User: The target is Group-specific protein from the Bacillus cereus group.

Target sequence: MNNVAIQFDSVIAKINEYKEKLKQDLKEIVLENCKTYGEVDKFLLVQIKDANWNNNHFKIMIIGELKAEFEREKNNLSIK

Starting nanobody: EVQLVESGGGLVQPGGSLTLSCAASGFSVSDSILAWYRQAPGKKRELVAGVFDTGSTFYMDSVKGRFTISRDNAKNSVYLQMNSLRAEDTAVYYCAAIEFGLDGEDYWGQGTLVTVSS

A model of the two together, with the target as the first chain:
Amino acid sequence: MNNVAIQFDSVIAKINEYKEKLKQDLKEIVLENCKTYGEVDKFLLVQIKDANWNNNHFKIMIIGELKAEFEREKNNLSIK
Amino acid sequence: EVQLVESGGGLVQPGGSLTLSCAASGFSVSDSILAWYRQAPGKKRELVAGVFDTGSTFYMDSVKGRFTISRDNAKNSVYLQMNSLRAEDTAVYYCAAIEFGLDGEDYWGQGTLVTVSS
């Protein structure tokens, strides 16, 4: 295994760390502006439509991941 | 016929205030997210503020504390109160109605110009 492959993977790991931090910051913004999961869904719809309009592919990807995180939270809520 | 018509734009000094209005016809705004967007010359259009059908609001960071969005479903209208205006707020402002659901449509006004200059 050569040092170039190790260095490349180390940079990739840092990018993923920054991406996760960005998602957390965006999640905080969503939670500051939304009171219910219904409002979260609507807020993210507005954001994805804006991103598509501007061809902002990174924003489209990040919003997709954030939607999945909120969907998992919603699906794990207790019924009682 | 579906229509959104903005009004209230104009020339104002820095630190001044304006109220934008947007009246909808041909559909009810009650089931829509209502939003204001703006576009300055040579720049991409950006979301300024929105209000959910529930009445909850959201704002871009640069306008928080200065702008207030509100809706009046009985008048089929949305408003943007703009206070403490700055030169960088100069733009054409568009209202939009974003429908929910599987087949939701977006409706847009033609825009109203706000110029903030000394």
């Amino acid at each position: 295994m050569n040092n170039v492959a190790i260095q490349f993977d180390s940079v990739i790991a840092k990018i993923n760390e920054y991406k996760e931090k960005l998602k957390q910051d965006l999640k905080e913004i969503v939670l500051e502006n939304c009171k219910t999961y219904g409002e979260v869904d609507k807020f993210l719809l507005v954001q994805i439509k804006d991103a598509n309009w501007n061809n902002n592919h990174f924003k489209i990807m990040i919003i997709g991941e954030l939607k999945a995180e909120f969907e998992r939270e919603k699906n794990n809520l207790s019924i009682k | 016929e579906v229509q959104l018509v903005e009004s209230g734009g104009g020339l104002v000094q820095p630190g001044g205030s304006l109220t934008l209005s947007c009246a909808a016809s041909g559909f009810s705004v009650s089931d829509s997210i209502l939003a204001w967007y703006r576009q300055a010359p040579g720049k991409k259009r950006e979301l300024v503020a929105g209000v959910f059908d529930t009445g909850s609001t959201f704002y871009m960071d640069s306008v928080k504390g200065r702008f207030t969005i509100s809706r009046d479903n009985a008048k089929n209208s949305v408003y943007l109160q703009m206070n403490s205006l700055r030169a960088e707020d100069t733009a054409v402002y568009y209202c939009a109605a974003i429908e929910f659901g599987l087949d939701g449509e977006d409706y847009w006004g033609q825009g109203t110009l706000v110029t903030v200059s000394s």

All structures and binding effects here are computed predictions, not measurements.

What does the nanobody mutation Phe58→Met do?

Expert: Phe58, in CDR2, rests against the target's Asn33, Phe43 and Val46. With methionine, the design is predicted to bind far more weakly and has no reliable bound position. A flexible chain probably cannot replace the ring's broad, flat surface.

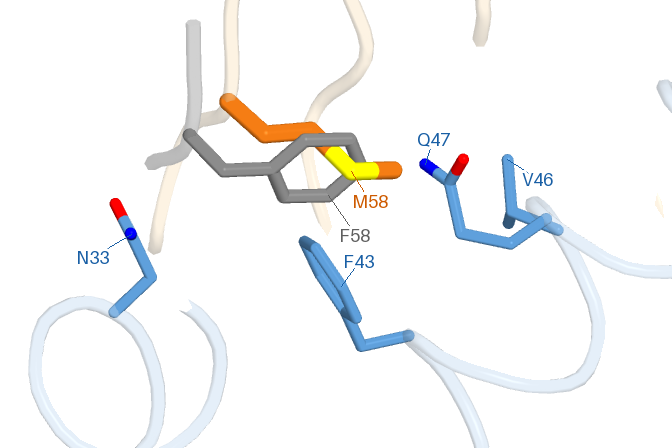
Phe58→Met beside target Asn33, Phe43, Val46 and Gln47, with the old side chain gray, the new one orange and target residues blue. In every panel, a dashed line is a polar contact in that particular model; the text counts only contacts that most of the models share.

User: What about Phe52→Glu?

Expert: This CDR2 ring lies against target Glu39, Lys42 and Phe43. The design is predicted to bind more weakly than the incumbent, still the starting nanobody. Its placement is uncertain, but glutamate likely sacrifices nonpolar contact and may repel Glu39.

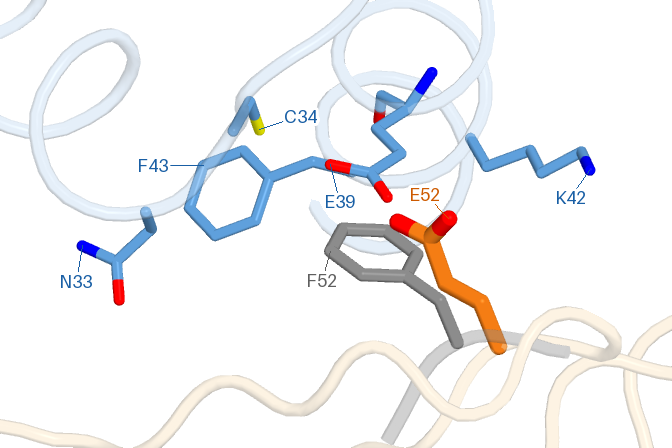
Phe52→Glu with nearby target residues, including Glu39, Lys42 and Phe43.

User: And Ile33→Gln, in CDR1?

Expert: Ile33 touches target Lys42 and Val46. Much weaker binding is predicted, with no dependable model of the complex. A polar amide probably suits valine and the hydrocarbon stem of lysine poorly.

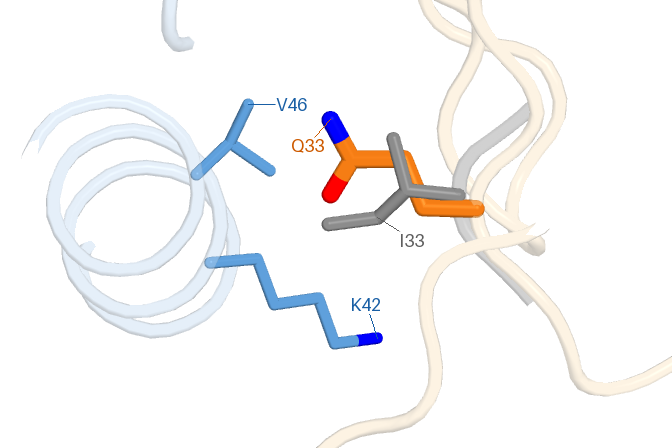
Ile33→Gln next to target Lys42 and Val46.

User: How does Asp53→Gly fare?

Expert: Asp53, in CDR2, forms a salt bridge with target Lys42. This design is predicted to bind more weakly, and how it docks is unclear. Losing the charge pair is a likely cause, and glycine may also loosen the loop.

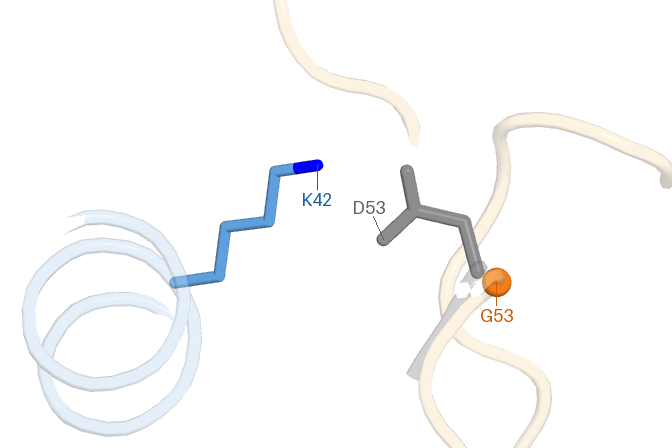
Asp53→Gly beside target Lys42.

User: What about Asp53→Val at the same position?

Expert: This replaces the same salt bridge partner of target Lys42, and the design is predicted to bind far more weakly. No trustworthy arrangement emerges. Both replacements remove the charge, but valine may cost more because its branched, nonpolar side chain fits this polar site badly.

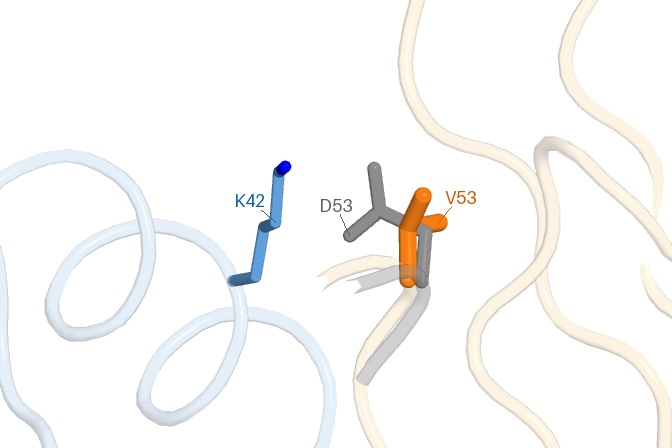
Asp53→Val near target Lys42, with the variant laid onto the incumbent's pose.

User: What happens with Phe52→Arg?

Expert: Arginine replaces the ring that meets target Glu39, Lys42 and Phe43. Predicted binding is much weaker, and the complex is poorly defined. Arginine might repel Lys42, but since either charge does badly here, the missing aromatic surface is the likely shared problem.

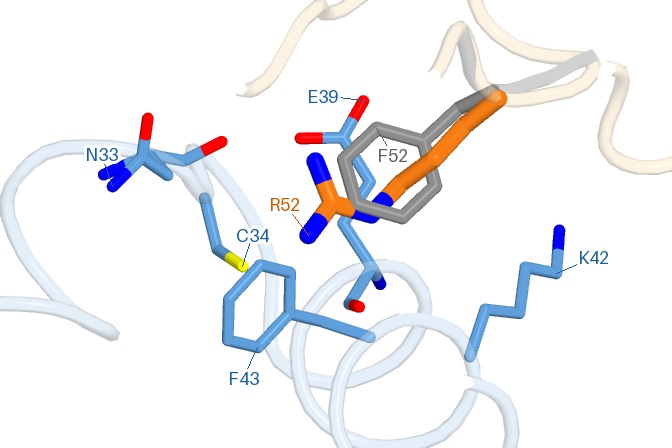
Phe52→Arg laid onto the incumbent's pose, near target Glu39, Lys42 and Phe43.

User: And Thr57→Gln?

Expert: Thr57, in CDR2, only grazes target Asn33. The design is predicted to bind about as tightly as the incumbent, which stays. Glutamine also just brushes Asn33, suggesting that this side chain contributes little.

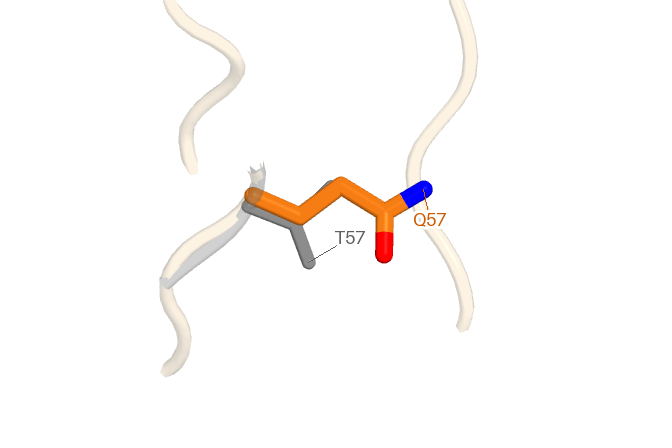
Thr57→Gln, with no target residue close enough to draw.

User: What does Thr54→Leu do?

Expert: Thr54, also in CDR2, hydrogen-bonds to target Glu39. The leucine design is predicted to bind more weakly. Its contacts cannot be assigned reliably, but leucine has no hydroxyl to offer the carboxylate, which plausibly explains the loss.

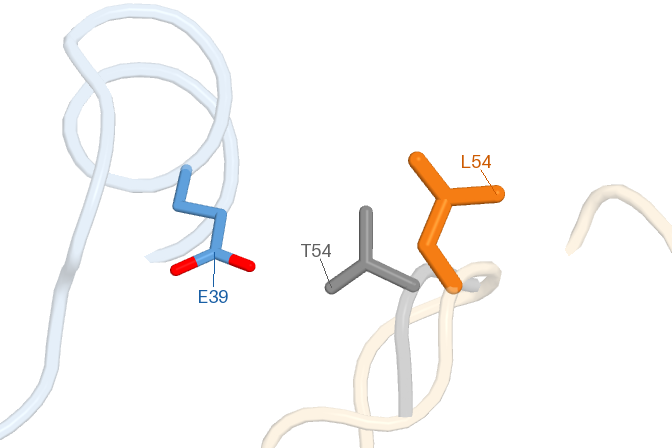
Thr54→Leu beside target Glu39.

User: How about Phe58→Arg?

Expert: This swaps out the ring lying on target Asn33, Phe43 and Val46. The design is predicted to bind far more weakly and finds no convincing position. Burying a charge against this largely nonpolar patch is probably costly.

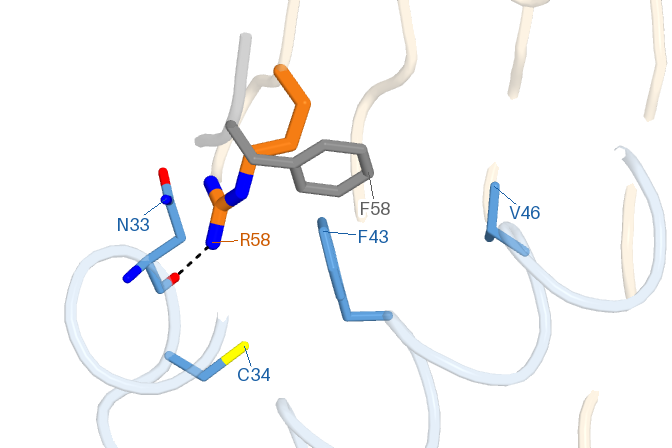
Phe58→Arg with target Asn33, Cys34, Phe43 and Val46.

User: What about Glu99→Ser?

Expert: Glu99, in CDR3, makes only glancing contact with target Leu45 and Lys49. The design is predicted to bind more tightly and becomes the incumbent, so Ser99 carries forward. Serine touches the same residues just as lightly, so the contacts do not explain the gain.

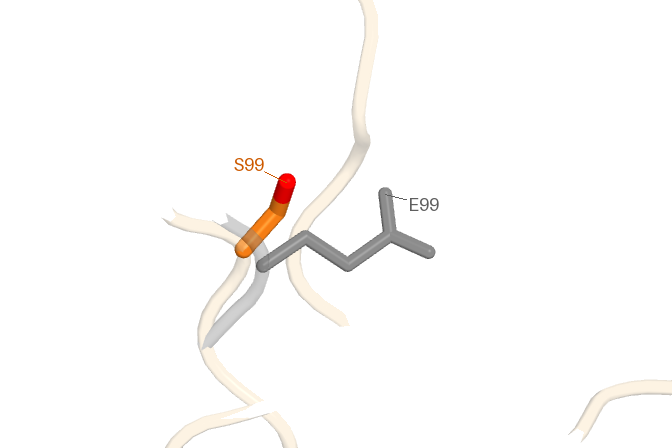
Glu99→Ser, with no target residue near enough to show.

User: And Phe58→Tyr?

Expert: This adds a hydroxyl to the ring that meets target Asn33, Phe43 and Val46. Binding is predicted to be weaker than the new incumbent's. Tyrosine keeps Asn33 and Phe43 but loses Val46, as does the nanobody's Leu47, and nanobody Lys44 loses a hydrogen bond to the backbone of target Asn54.

In CDR3, Ser99 and the Gly101 backbone gain hydrogen bonds to target Lys49, and Leu102 reaches target Leu45. The hydroxyl may shift the whole nanobody, at a cost these gains do not cover.

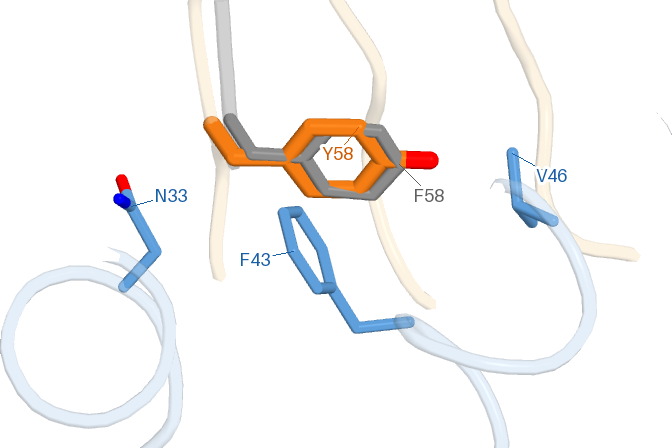
Phe58→Tyr beside target Asn33, Phe43 and Val46.

User: How does Ser56→Asn fare?

Expert: Ser56, in CDR2, hydrogen-bonds to target Glu39. Tighter binding is predicted, and Asn56 joins Ser99 in the incumbent. Asparagine keeps the bond to Glu39, adds one to the backbone of target Asn33, and nestles against target Lys35 and Glu39. Its longer amide side chain seems to bridge groups that serine cannot span.

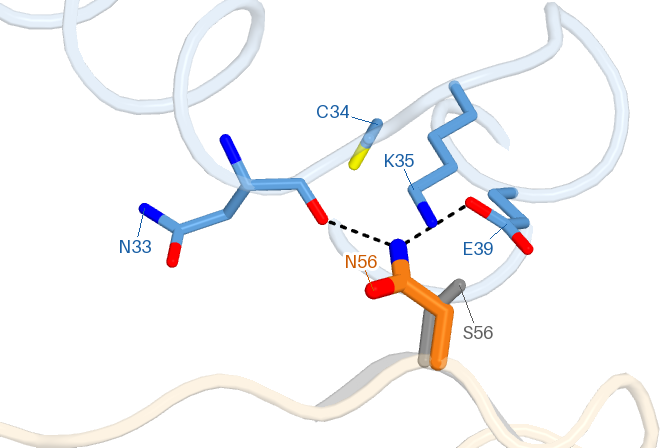
Ser56→Asn with target Asn33, Cys34, Lys35 and Glu39.

User: What happens with Ile33→Asp?

Expert: Ile33 sits against target Lys42 and Val46. The design is predicted to bind much more weakly. Aspartate stays in contact with Lys42 and even forms a salt bridge with it, but no longer meets Val46. Together with the glutamine result, this suggests that nonpolar contact matters more here than an extra charge pair.

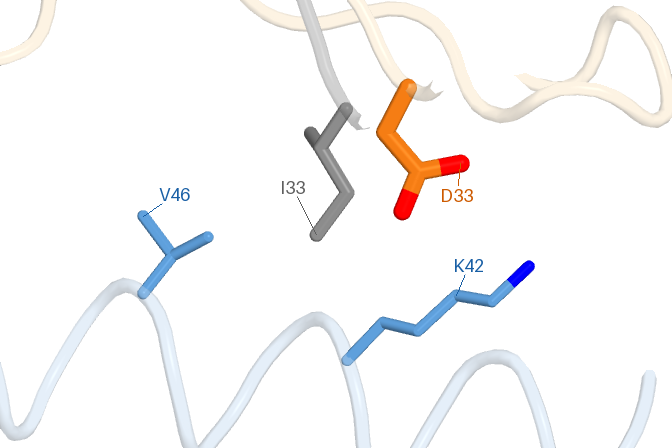
Ile33→Asp next to target Lys42 and Val46.

User: And Ile98→Thr?

Expert: Ile98, in CDR3, leans on target Val46 and Lys49. With threonine, predicted binding is far weaker. The smaller residue keeps Lys49 but loses Val46. The nanobody's Ser99 also loses a backbone hydrogen bond to Lys49, while its Gly104 gains one. Uncovering Val46 again looks like the main cost.

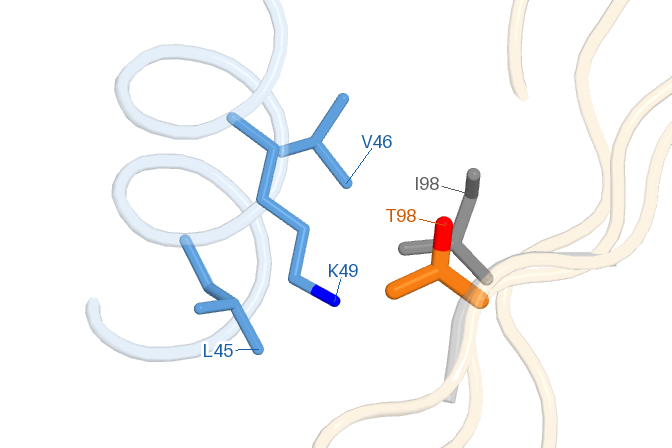
Ile98→Thr with target Leu45, Val46 and Lys49.

User: What does Thr54→Tyr do?

Expert: It replaces the threonine that hydrogen-bonds to target Glu39. The design is predicted to bind far more weakly, with its placement unresolved. Tyrosine has a hydroxyl, but at the end of a bulky ring it probably overshoots Glu39. Like leucine, it may simply be too large here.

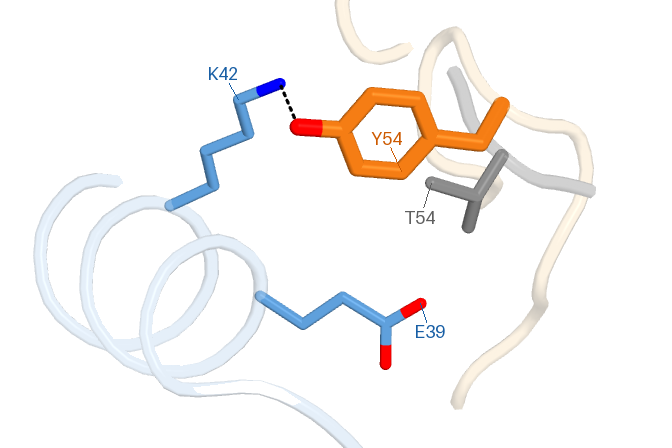
Thr54→Tyr near target Glu39 and Lys42.

User: How about Asp103→Ser?

Expert: Asp103, in CDR3, has no consistent contact with the target. Predicted binding is essentially unchanged, and the incumbent keeps aspartate. Serine finds no steady partner either, so the position probably faces solvent.

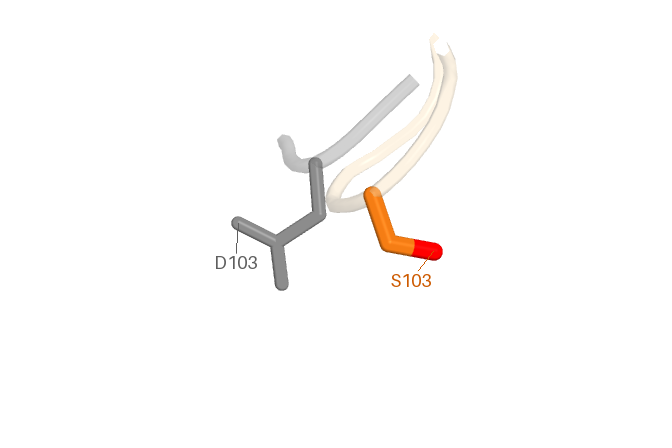
Asp103→Ser, with no target residue within drawing range.

User: And Gly101→Glu?

Expert: Gly101, in the same loop, also lacks a lasting target contact. This design is predicted to bind more tightly and becomes the incumbent. Glu101 hydrogen-bonds through its backbone to target Lys49, and neighboring Leu102 now settles against target Leu45 and Lys49. No salt bridge appears, so the gain may come from replacing flexible glycine and steadying the loop.

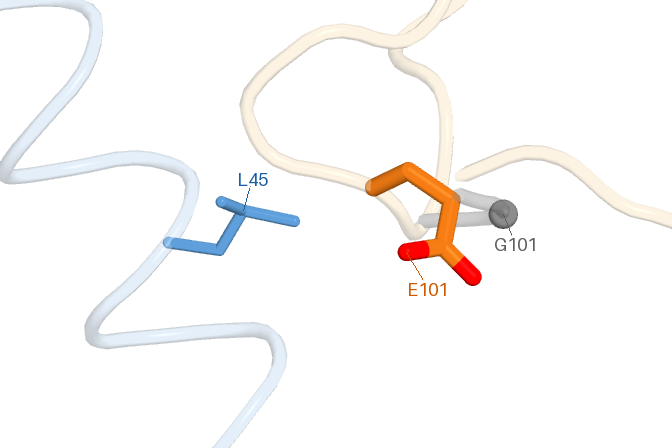
Gly101→Glu beside target Leu45.

User: What about Phe58→Glu?

Expert: In the incumbent, Phe58 contacts target Asn33 and Phe43. Far weaker binding is predicted, without a well-defined complex. Glutamate probably gives up the ring's packing while bringing a charge to a surface that favors nonpolar partners.

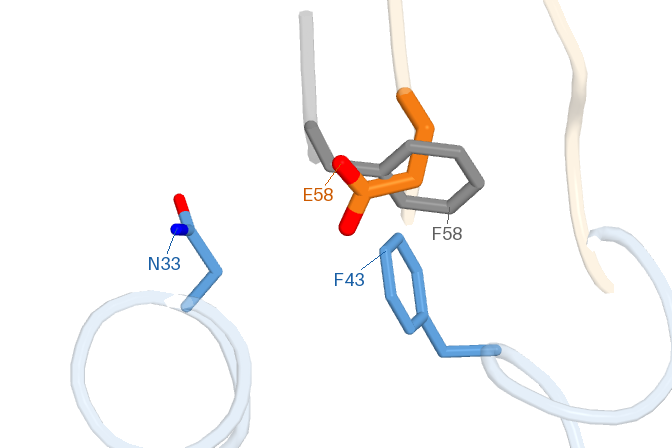
Phe58→Glu next to target Asn33 and Phe43.

User: How does Phe52→Ser fare?

Expert: Phe52 now touches target Cys34, Glu39, Lys42 and Phe43. The serine design is predicted to bind much more weakly and cannot be placed with confidence. So small a side chain likely leaves a gap where the ring sits.

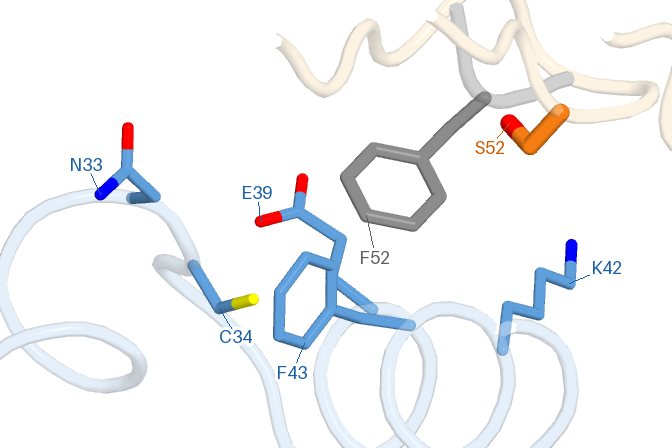
Phe52→Ser with target Asn33, Cys34, Glu39, Lys42 and Phe43.

User: Which design is best overall?

Expert: The one carrying Ser56→Asn/Glu99→Ser/Gly101→Glu. It is predicted to bind far more tightly than the start, though confidence in its modelled interface is only moderate.

Final sequence: EVQLVESGGGLVQPGGSLTLSCAASGFSVSDSILAWYRQAPGKKRELVAGVFDTGNTFYMDSVKGRFTISRDNAKNSVYLQMNSLRAEDTAVYYCAAISFELDGEDYWGQGTLVTVSS

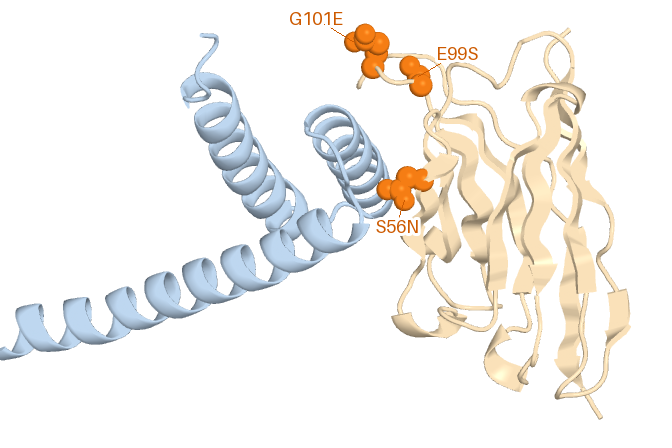
The final complex, with the target pale blue, the nanobody pale orange and the side chains that differ from the start as orange spheres.

User: What does this target want from a binder?

Expert: The predictions favor a nonpolar core against this mostly helical site. The nanobody's Phe52 and Phe58 cover target Phe43, while its Ile33 and Ile98 cover target Val46. Every replacement tried at these positions weakens predicted binding, even tyrosine for Phe58. Framework Tyr37 and Trp108 rest on target Trp53, though no mutation tests them.

Around that core, the predictions favor compact, well-matched polar groups in CDR2: a negative charge at 53 for target Lys42, and hydrogen-bonding Thr54 and Asn56 for target Glu39. In CDR3 they favor Ser99 and Glu101, whose backbones bond to target Lys49. That lysine also meets the nanobody's Leu102 and forms a salt bridge with its Asp106. Nanobody positions 57 and 103 tolerate the changes tried.

The predictions argue against putting charged or more polar residues in the core, removing the charge at 53, or adding bulk at 54. Here, a new hydrogen bond or salt bridge does not appear to repay the loss of nonpolar packing.